Substitutions in an antibody Fv against a heavy-metal-associated domain protein

The starting design is an antibody Fv modelled against a helix and the adjoining loop and strand of a heavy-metal-associated domain-containing protein from Deinococci.

Target sequence: MADATARVLMGVRGMDTPEARERVMATLRFVPGVMEVTPGDAGRVAVEYDAGEITAMDLIRALRKIGFLAGME

Starting design: VH: QVQLVQSGAEVKKPGASVKVSCKASGYTFGKRSFNWMRQAPGQGLEWMGWIDPNTGYAKYADKFQGRVTFTLDTSISTAYMELSRLRSDDTAVYYCARTSASLNYFLYWGQGTLVTVSS VL: DVVMTQSPLSLPVTLGQPASISCRSSQSIDNSDIITFLHWYLQKPGQSPQLLIYKISNRFSGVPDRFSGSGSGTDFTLKISRVEAEDVGVYYCMQMSPFSATFGQGTKLEIK

Modelled complex:
């Protein structure tokens, strides 16, 4: 079967400190189906994930649970 | 083939420091965290913390905060754990481990490094 | 802090007989605000730990089907339907979240 890999660049509000950034990144990396999370510029993170297993909305929901608002771009 | 190869056994006196290395091969160094565990003789496994190879951020278990430091040398694909002010109850086998693709279980383990702290 | 409690700590078993190992978490892992998973490891004598069961009930590649895991909330069980000599070692449950991991005390399985 063809790979269902997807990528999204997320803007995350409130990711102002190294500790906040690591909370966001570690949480996203722990979501089942996420393959890689890398830091981006100024409040952004890039996520590679299995679109057959999860959606970008699952990522947003995971961040909301720990107090971060995120959107795709 | 993913491999984690650790440095050799160490004998140290109380008050000294030890630095254990963990060299990764067969896998991209910067993709997965390095976790450190230890196991005292006859005892269970104890998690010490992790380091993110992409950012260098380290999280330490409360018990080790202030005595342990995790570092990286990306040029040789190696992670390091340094434990200072050694005590006799720090005698243990120290393990590095890396998580799976989703970072939620330890899949690859080093062979372990025995550190003996004796007067 | 999450505490993982295993029972029994020592488990002598006759070859061919079943074995069961209990693991209890001080906090429920089902409804946590932080994503949390439970796994089982086996450490054979003189070896590094190896993954047996991930996410409560999934056998890792190459693990015999005589191993099974179950449970939810705070109570989890590892079962071996027929113990073989190669199953000797210490079994650990482990809770893992993005910022921490906690092992149970271990259950030493021995052949009587």
């Amino acid at each position: 079967m063809a790979d269902a890999t997807a990528r999204v660049l997320m803007g995350v509000r409130g990711m102002d400190t190294p500790e906040a950034r690591e909370r966001v990144m570690a949480t996203l990396r722990f979501v089942p189906g996420v393959m890689e999370v890398t830091p981006g510029d100024a409040g952004r993170v890039a996520v590679e994930y299995d679109a057959g297993e999860i959606t970008a909305m699952d990522l947003i929901r995971a961040l909301r649970k720990i107090g971060f608002l995120a959107g795709m771009e | 083939q993913v491999q984690l190869v650790q440095s050799g056994a160490e004998v140290k006196k109380p008050g000294a420091s030890v630095k254990v290395s963990c060299k990764a091969s067969g896998y991209t160094f910067g993709k997965r965290s390095f976790n450190w565990m230890r196991q005292a003789p006859g005892q269970g496994l104890e998690w010490m913390g992790w380091i993110d190879p992409n950012t260098g951020y380290a999280k330490y278990a409360d018990k080790f905060q202030g005595r342990v430091t995790f570092t990286l040398d990306t040029s040789i694909s190696t992670a390091y754990m340094e434990l200072s002010r050694l005590r006799s109850d720090d005698t243990a086998v120290y393990y590095c481990a890396r998580t799976s693709a989703s970072l939620n279980y330890f899949l690859y383990w080093g062979q372990g490094t025995l550190v003996t702290v004796s007067s | 802090d999450v505490v993982m409690t295993q029972s029994p700590l020592s488990l002598p078993v006759t070859l061919g007989q079943p074995a069961s190992i209990s693991c209890r978490s001080s906090q429920s892992i089902d409804n946590s605000d932080i994503i949390t998973f439970l796994h089982w490891y086996l450490q054979k004598p003189g070896q590094s730990p190896q993954l047996l069961i991930y996410k409560i009930s999934n056998r890792f590649s190459g693990v015999p089907d005589r191993f099974s895991g179950s449970g939810s909330g705070t109570d989890f069980t590892l079962k071996i339907s027929r113990v073989e000599a190669e199953d000797v070692g210490v079994y650990y449950c482990m809770q893992m979240s993005p910022f921490s991991a906690t092992f149970g005390q271990g259950t030493k399985l021995e052949i009587k």

Numbering is sequential along each chain. Light Ile35, Phe37, Met96 and Pro98 gather with heavy Asn104 around target Phe30. Further along the helix, light Phe99 and heavy Trp50 cover target Ala26, while heavy Thr55 and Tyr57 meet target Glu22. Heavy Asp52 forms a salt bridge with target Arg29, and heavy Lys31 forms another with target Glu36. All structures and effects described here come from computation, not from experiment.

1. Light M96I changes a CDR-L3 methionine that rests against target Phe30. The substitution is predicted to strengthen binding greatly, and this mutant becomes the working design. Isoleucine touches the same ring, while heavy Trp50 loses contact with target Ala26. The contacts alone do not explain the gain, but a stiffer, branched side chain may fit the ring better.

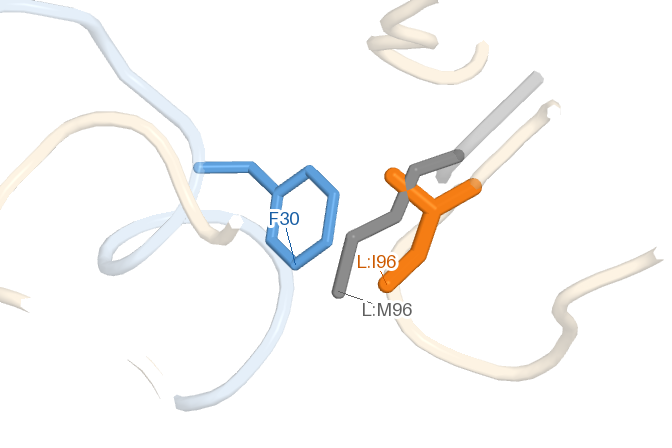
Light M96I beside target Phe30, with the old side chain gray, the new one orange and the target blue. Dashes in these pictures mark polar contacts in a single prediction; only those that persist from model to model count as bonds in the text.

2. Heavy D52Y replaces the CDR-H2 aspartate that pairs with target Arg29 while lying close to the like charge of target Glu22. Binding is predicted to weaken, so the aspartate stays. Tyrosine leans on the arginine but cannot form the salt bridge, which is probably worth more than relief from the neighbouring negative charge.

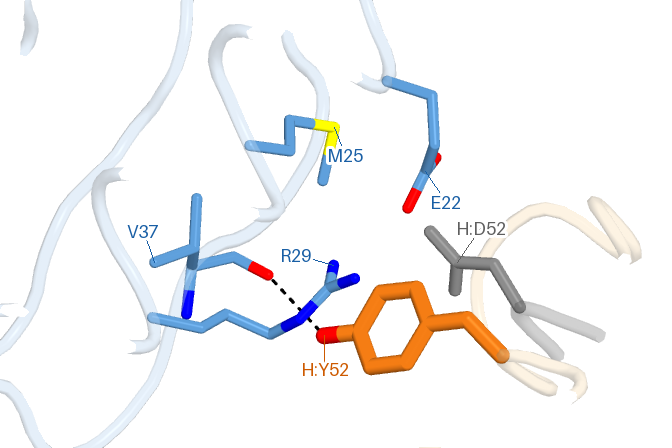
Heavy D52Y with target Glu22, Met25, Arg29 and Val37.

3. Light S97F puts an aromatic ring on a CDR-L3 position that only grazes target Phe30. It is predicted to be very damaging and is dropped. The mutant has no reliably modelled pose, leaving no contacts to interpret. Possibly this part of the loop needs serine to hold its shape.

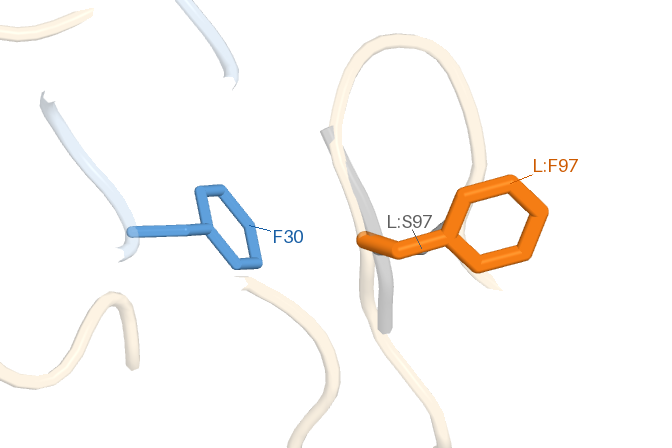
Light S97F near target Phe30.

4. Heavy A101G and light S97K alter residues that brush target Met35 and Phe30, respectively. The pair is predicted to weaken binding sharply, and neither is kept. Glycine makes no stable contact, lysine only skims the ring, and heavy Thr55 leaves target Met25. A looser CDR-H3 or a poorly accommodated charge in CDR-L3 could be responsible.

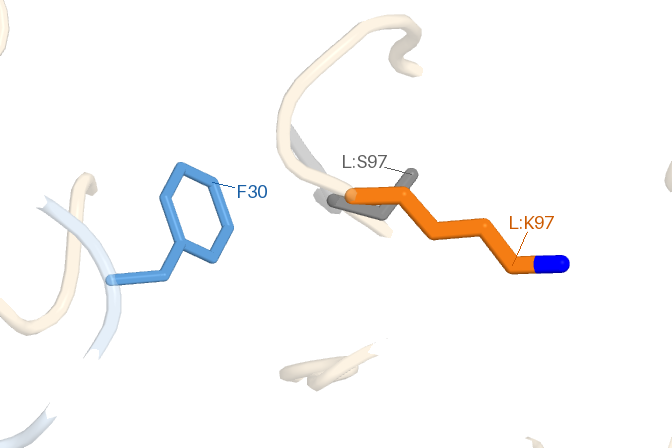
Light S97K near target Phe30.

5. Heavy S102H changes a CDR-H3 serine lying loosely along target Arg29 to Val34, and light P98E replaces a proline seated on target Ala26, Thr27 and Phe30. Predicted binding is much weaker, so the working design stands. No dependable pose emerges. A carboxylate would plausibly suit the proline's largely nonpolar patch poorly, though the histidine may contribute too.

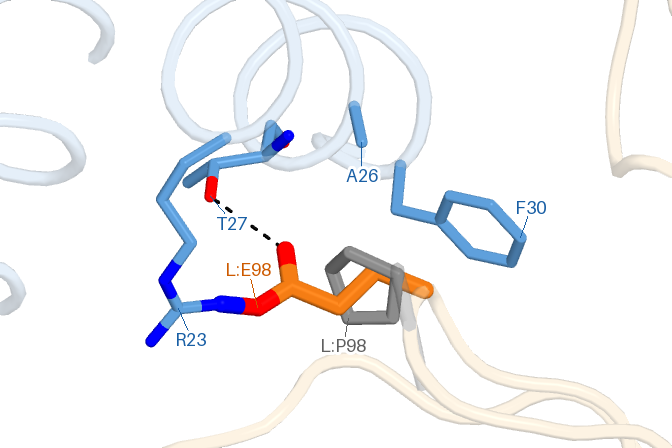
Light P98E with target Arg23, Ala26, Thr27 and Phe30.

6. Heavy D52Q neutralizes the partner of target Arg29, and light S97F again enlarges the serine beside target Phe30. Together they are predicted to be highly damaging and are discarded. The Fv shifts, glutamine hardly reaches target Glu22 and Arg29, and heavy Arg32 loses its hydrogen bond to the target Met35 backbone. Light S97F does comparable harm alone, so the glutamine's share is unclear.

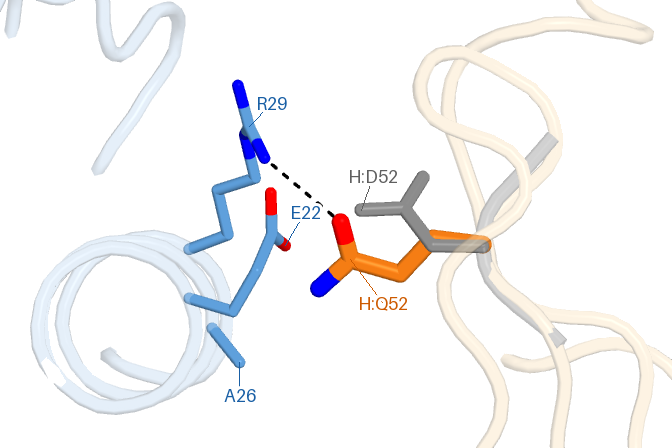
Heavy D52Q with target Glu22, Ala26 and Arg29.

7. Heavy S102I and light P98Q replace the serine skirting target Arg29 to Val34 and the proline on the target helix. This mutant is predicted to weaken binding greatly and is set aside. Its placement on the target is uncertain. Isoleucine may crowd the target backbone, and glutamine gives up the ring that probably braces CDR-L3.

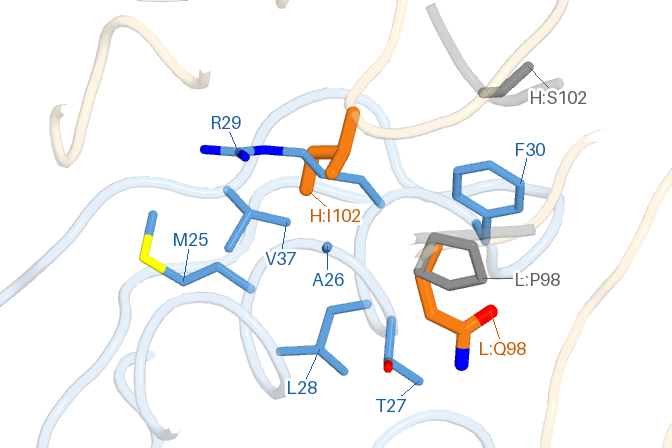
Heavy S102I and light P98Q with target Met25 through Phe30 and Val37.

8. Heavy N104Y replaces an asparagine that hydrogen-bonds to the target Arg29 backbone and touches target Phe30, while light I35W replaces an isoleucine against target Phe30 and Val31. The predicted effect is very damaging, and both are left behind. Modelling yields no trustworthy arrangement, perhaps because there is too little room around the target ring for these larger side chains.

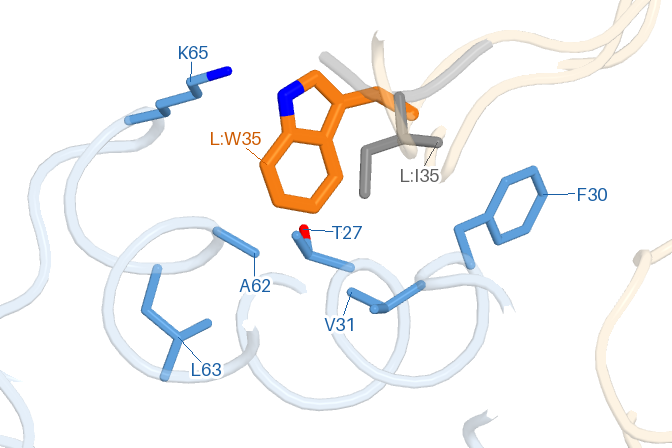
Light I35W with target Thr27, Phe30, Val31, Ala62 and Lys65.

9. Light I35F and light P98L exchange two nonpolar neighbours of target Phe30 for larger ones. Binding is predicted to weaken severely, and neither carries forward. The pose moves: phenylalanine lies on target Arg61, Ala62 and Lys65, leucine meets target Phe30 and Lys65, and heavy Arg32 releases the target Met35 backbone. The added bulk seems to displace the Fv.

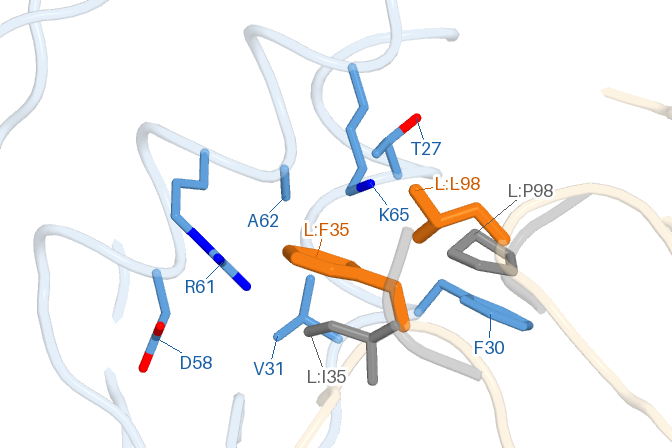
Light I35F and P98L with target Phe30, Arg61, Ala62 and Lys65.

10. Heavy L103W and light I34Y enlarge residues in faint contact with target Pro32 and Ile66, respectively. The combination is predicted to be damaging and is not retained. Each new ring settles against that neighbour, but heavy Arg32 and Asn104 lose their hydrogen bonds to the backbone of target Met35 and Arg29. The extra packing apparently fails to repay that loss.

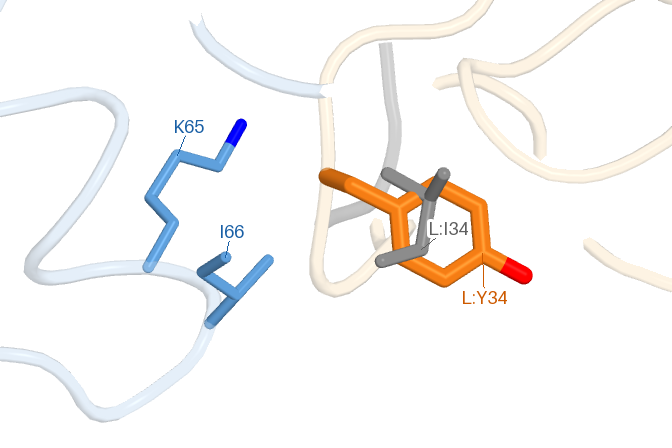
Light I34Y with target Lys65 and Ile66.

11. Heavy R32K changes the CDR-H1 arginine bonded to the target Met35 backbone, and heavy N54D changes an asparagine resting on target Pro39. Weaker binding is predicted, leaving the working design as it is. Lysine bonds to the target Arg29 backbone instead, and aspartate forms a salt bridge with that residue's side chain. Losing the hold on the strand may outweigh the new charge pair.

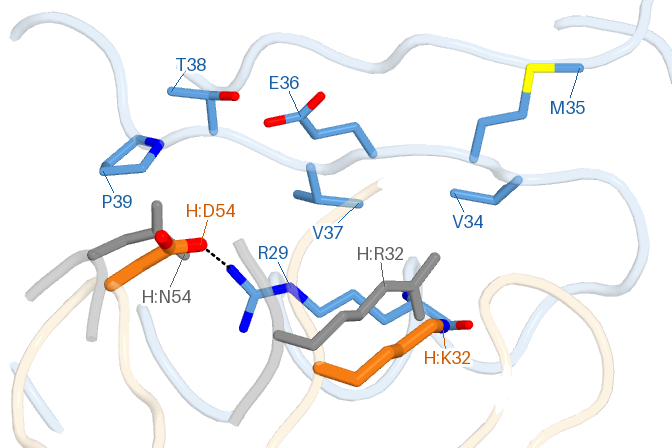
Heavy R32K and N54D with target Arg29 and Val34 through Pro39.

12. Light F37V shrinks a CDR-L1 residue touching target Phe30 and Pro32, and light I96M restores methionine against target Phe30. This is predicted to weaken binding, so neither is adopted. Both still meet the ring, but valine misses target Pro32 and light Ile35 leaves target Phe30 and Val31. Given mutant 1, the methionine could account for the whole decline.

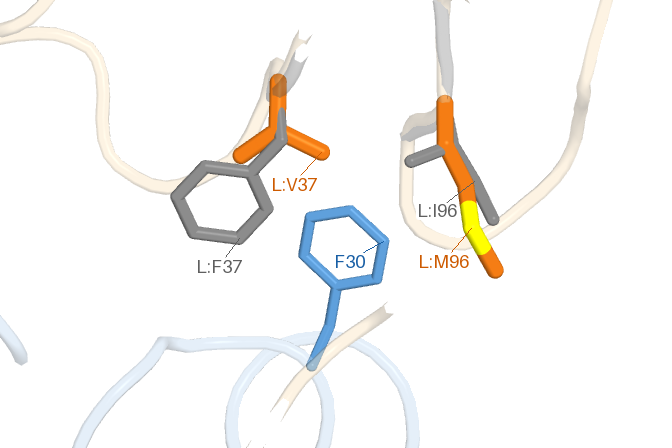
Light F37V and I96M around target Phe30.

13. Heavy R32Y and heavy N104W put aromatics in place of residues that hydrogen-bond to the backbone of target Met35 and Arg29, respectively. They are predicted to be severely damaging and are rejected. The complex cannot be modelled with confidence. A reasonable guess is that bulky rings cannot reproduce the geometry of those polar contacts.

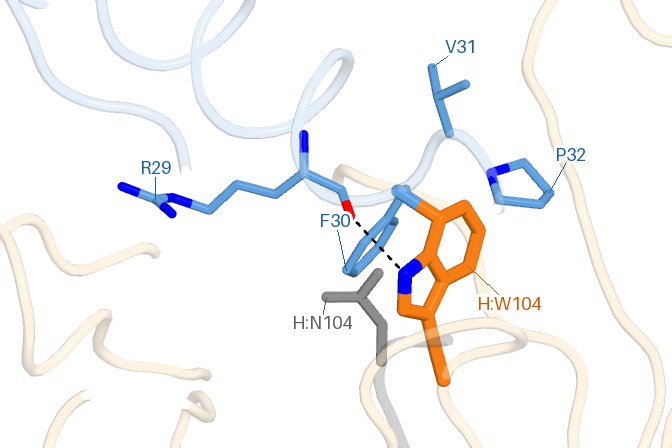
Heavy N104W with target Arg29, Phe30, Val31 and Pro32.

14. Heavy F29E changes a CDR-H1 residue with no lasting target contact, and heavy S102G trims the serine along target Arg29 to Val34. The pair is predicted to be advantageous, and both enter the working design. Glutamate makes no steady contact, glycine just brushes target Val34, and light Asp33 now meets target Lys65. Glycine may let CDR-H3 sit more comfortably by the strand, although its effect is not isolated.

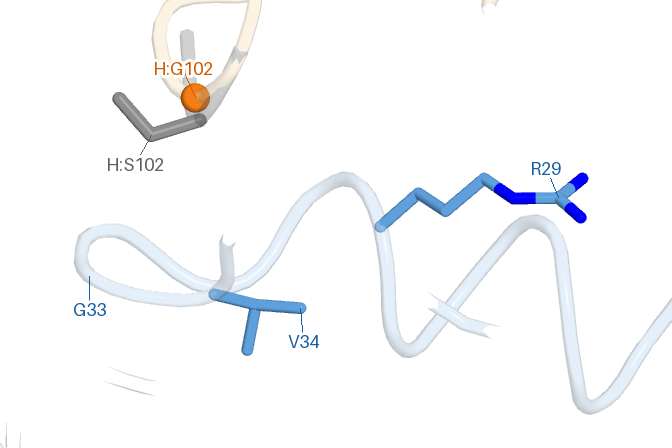
Heavy S102G with target Arg29, Gly33 and Val34.

15. Heavy D52E lengthens the acid paired with target Arg29, and light F37L replaces a ring lying on target Phe30. Predicted binding weakens greatly, so both are dropped. Leucine contacts target Phe30 and Pro32, but glutamate forms no salt bridge, and heavy Thr55 loses its hydrogen bond to target Glu22. This suggests that length matters as well as charge at heavy position 52.

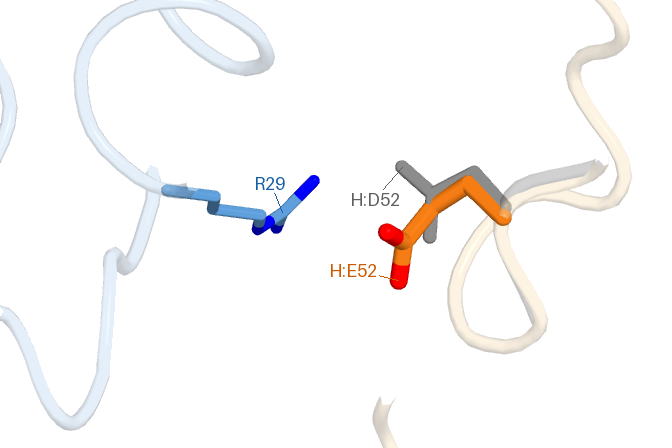
Heavy D52E beside target Arg29.

16. Heavy S100E adds charge at a CDR-H3 position without steady target contact, and light S97T adds a methyl group at the edge of target Phe30. The mutant is predicted to be very damaging and goes no further. Neither residue gains a contact. Heavy Arg32 and Gly102 pick up hydrogen bonds to the target backbone, while light Asp33 and Phe99 leave target Lys65 and Glu22. These mixed changes do not explain so large an effect.

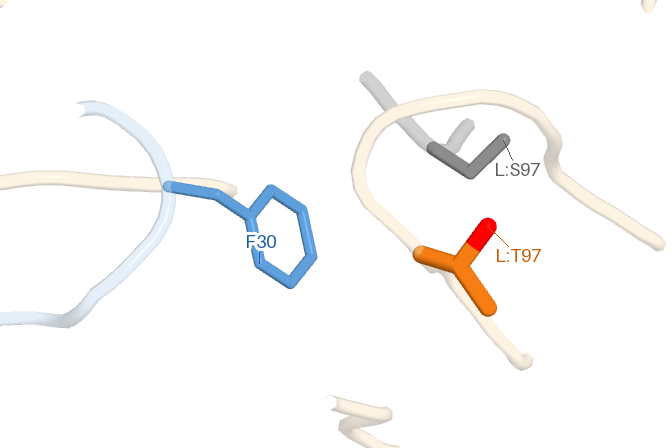
Light S97T near target Phe30.

17. Heavy L103T replaces a leucine that now has no stable target contact, and light F37Q replaces the phenylalanine against target Phe30. They are predicted to strengthen binding, and both join the working design. Threonine grazes target Arg29 and glutamine still lies against the ring. Heavy Arg32 gains hydrogen bonds to the backbone of target Arg29 and Val34, and heavy Trp50 regains target Ala26. The smaller, polar pair may allow better seating, but neither can be credited alone.

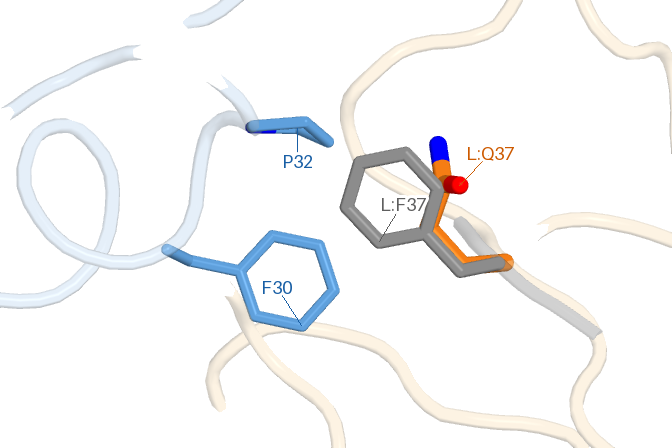
Light F37Q with target Phe30 and Pro32.

18. Heavy G102L adds a side chain where the backbone now hydrogen-bonds to target Gly33 and Val34, and light I35L reshapes a residue now on target Ala62 and Lys65. A large weakening of binding is predicted, and neither is kept. Heavy Leu102 presses on target Gly33 and Met35 but loses the bond to target Val34. Light Leu35 adds target Thr27, while light Lys55 leaves target Pro32. Bulk in CDR-H3 may pry the backbones apart.

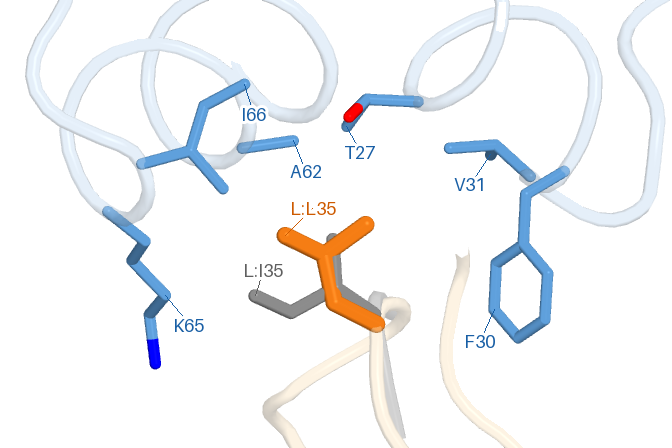
Light I35L with target Thr27, Phe30, Val31, Ala62 and Lys65.

The best design overall is mutant 17, carrying heavy F29E, S102G and L103T with light F37Q and M96I. It is predicted to bind far more strongly than the start, and its interface is modelled with confidence.

Final design: VH: QVQLVQSGAEVKKPGASVKVSCKASGYTEGKRSFNWMRQAPGQGLEWMGWIDPNTGYAKYADKFQGRVTFTLDTSISTAYMELSRLRSDDTAVYYCARTSAGTNYFLYWGQGTLVTVSS VL: DVVMTQSPLSLPVTLGQPASISCRSSQSIDNSDIITQLHWYLQKPGQSPQLLIYKISNRFSGVPDRFSGSGSGTDFTLKISRVEAEDVGVYYCMQISPFSATFGQGTKLEIK

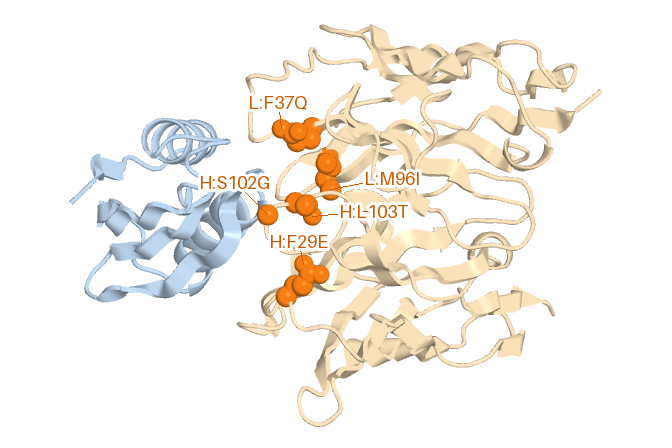
The final complex, with the target pale blue, the binder pale orange and side chains that differ from the start as orange spheres.

The predictions favor a close fit around target Phe30, supplied by light Ile96, Pro98 and Gln37 and heavy Asn104. Isoleucine at light 96 is the only gain traced to a single substitution, and light 37 need not be aromatic. Nearby, light Ile34 and Ile35 offer aliphatic surface to target Ala62, while light Asp33 and Lys55 pair with target Lys65 and Glu53.

Along the target strand, the models favor hydrogen bonds to the backbone, made by arginine at heavy 32 and glycine at heavy 102. On the helix they favor a short acid at heavy 52 facing target Arg29, with heavy Trp50, heavy Tyr57 and light Phe99 providing aromatic cover.

They argue for keeping serine at light 97 and proline at light 98, and against adding bulk at heavy 102, heavy 104 or light 35, although most of that evidence comes from paired substitutions. Above all, they disfavor extra packing that costs an existing salt bridge or backbone hydrogen bond.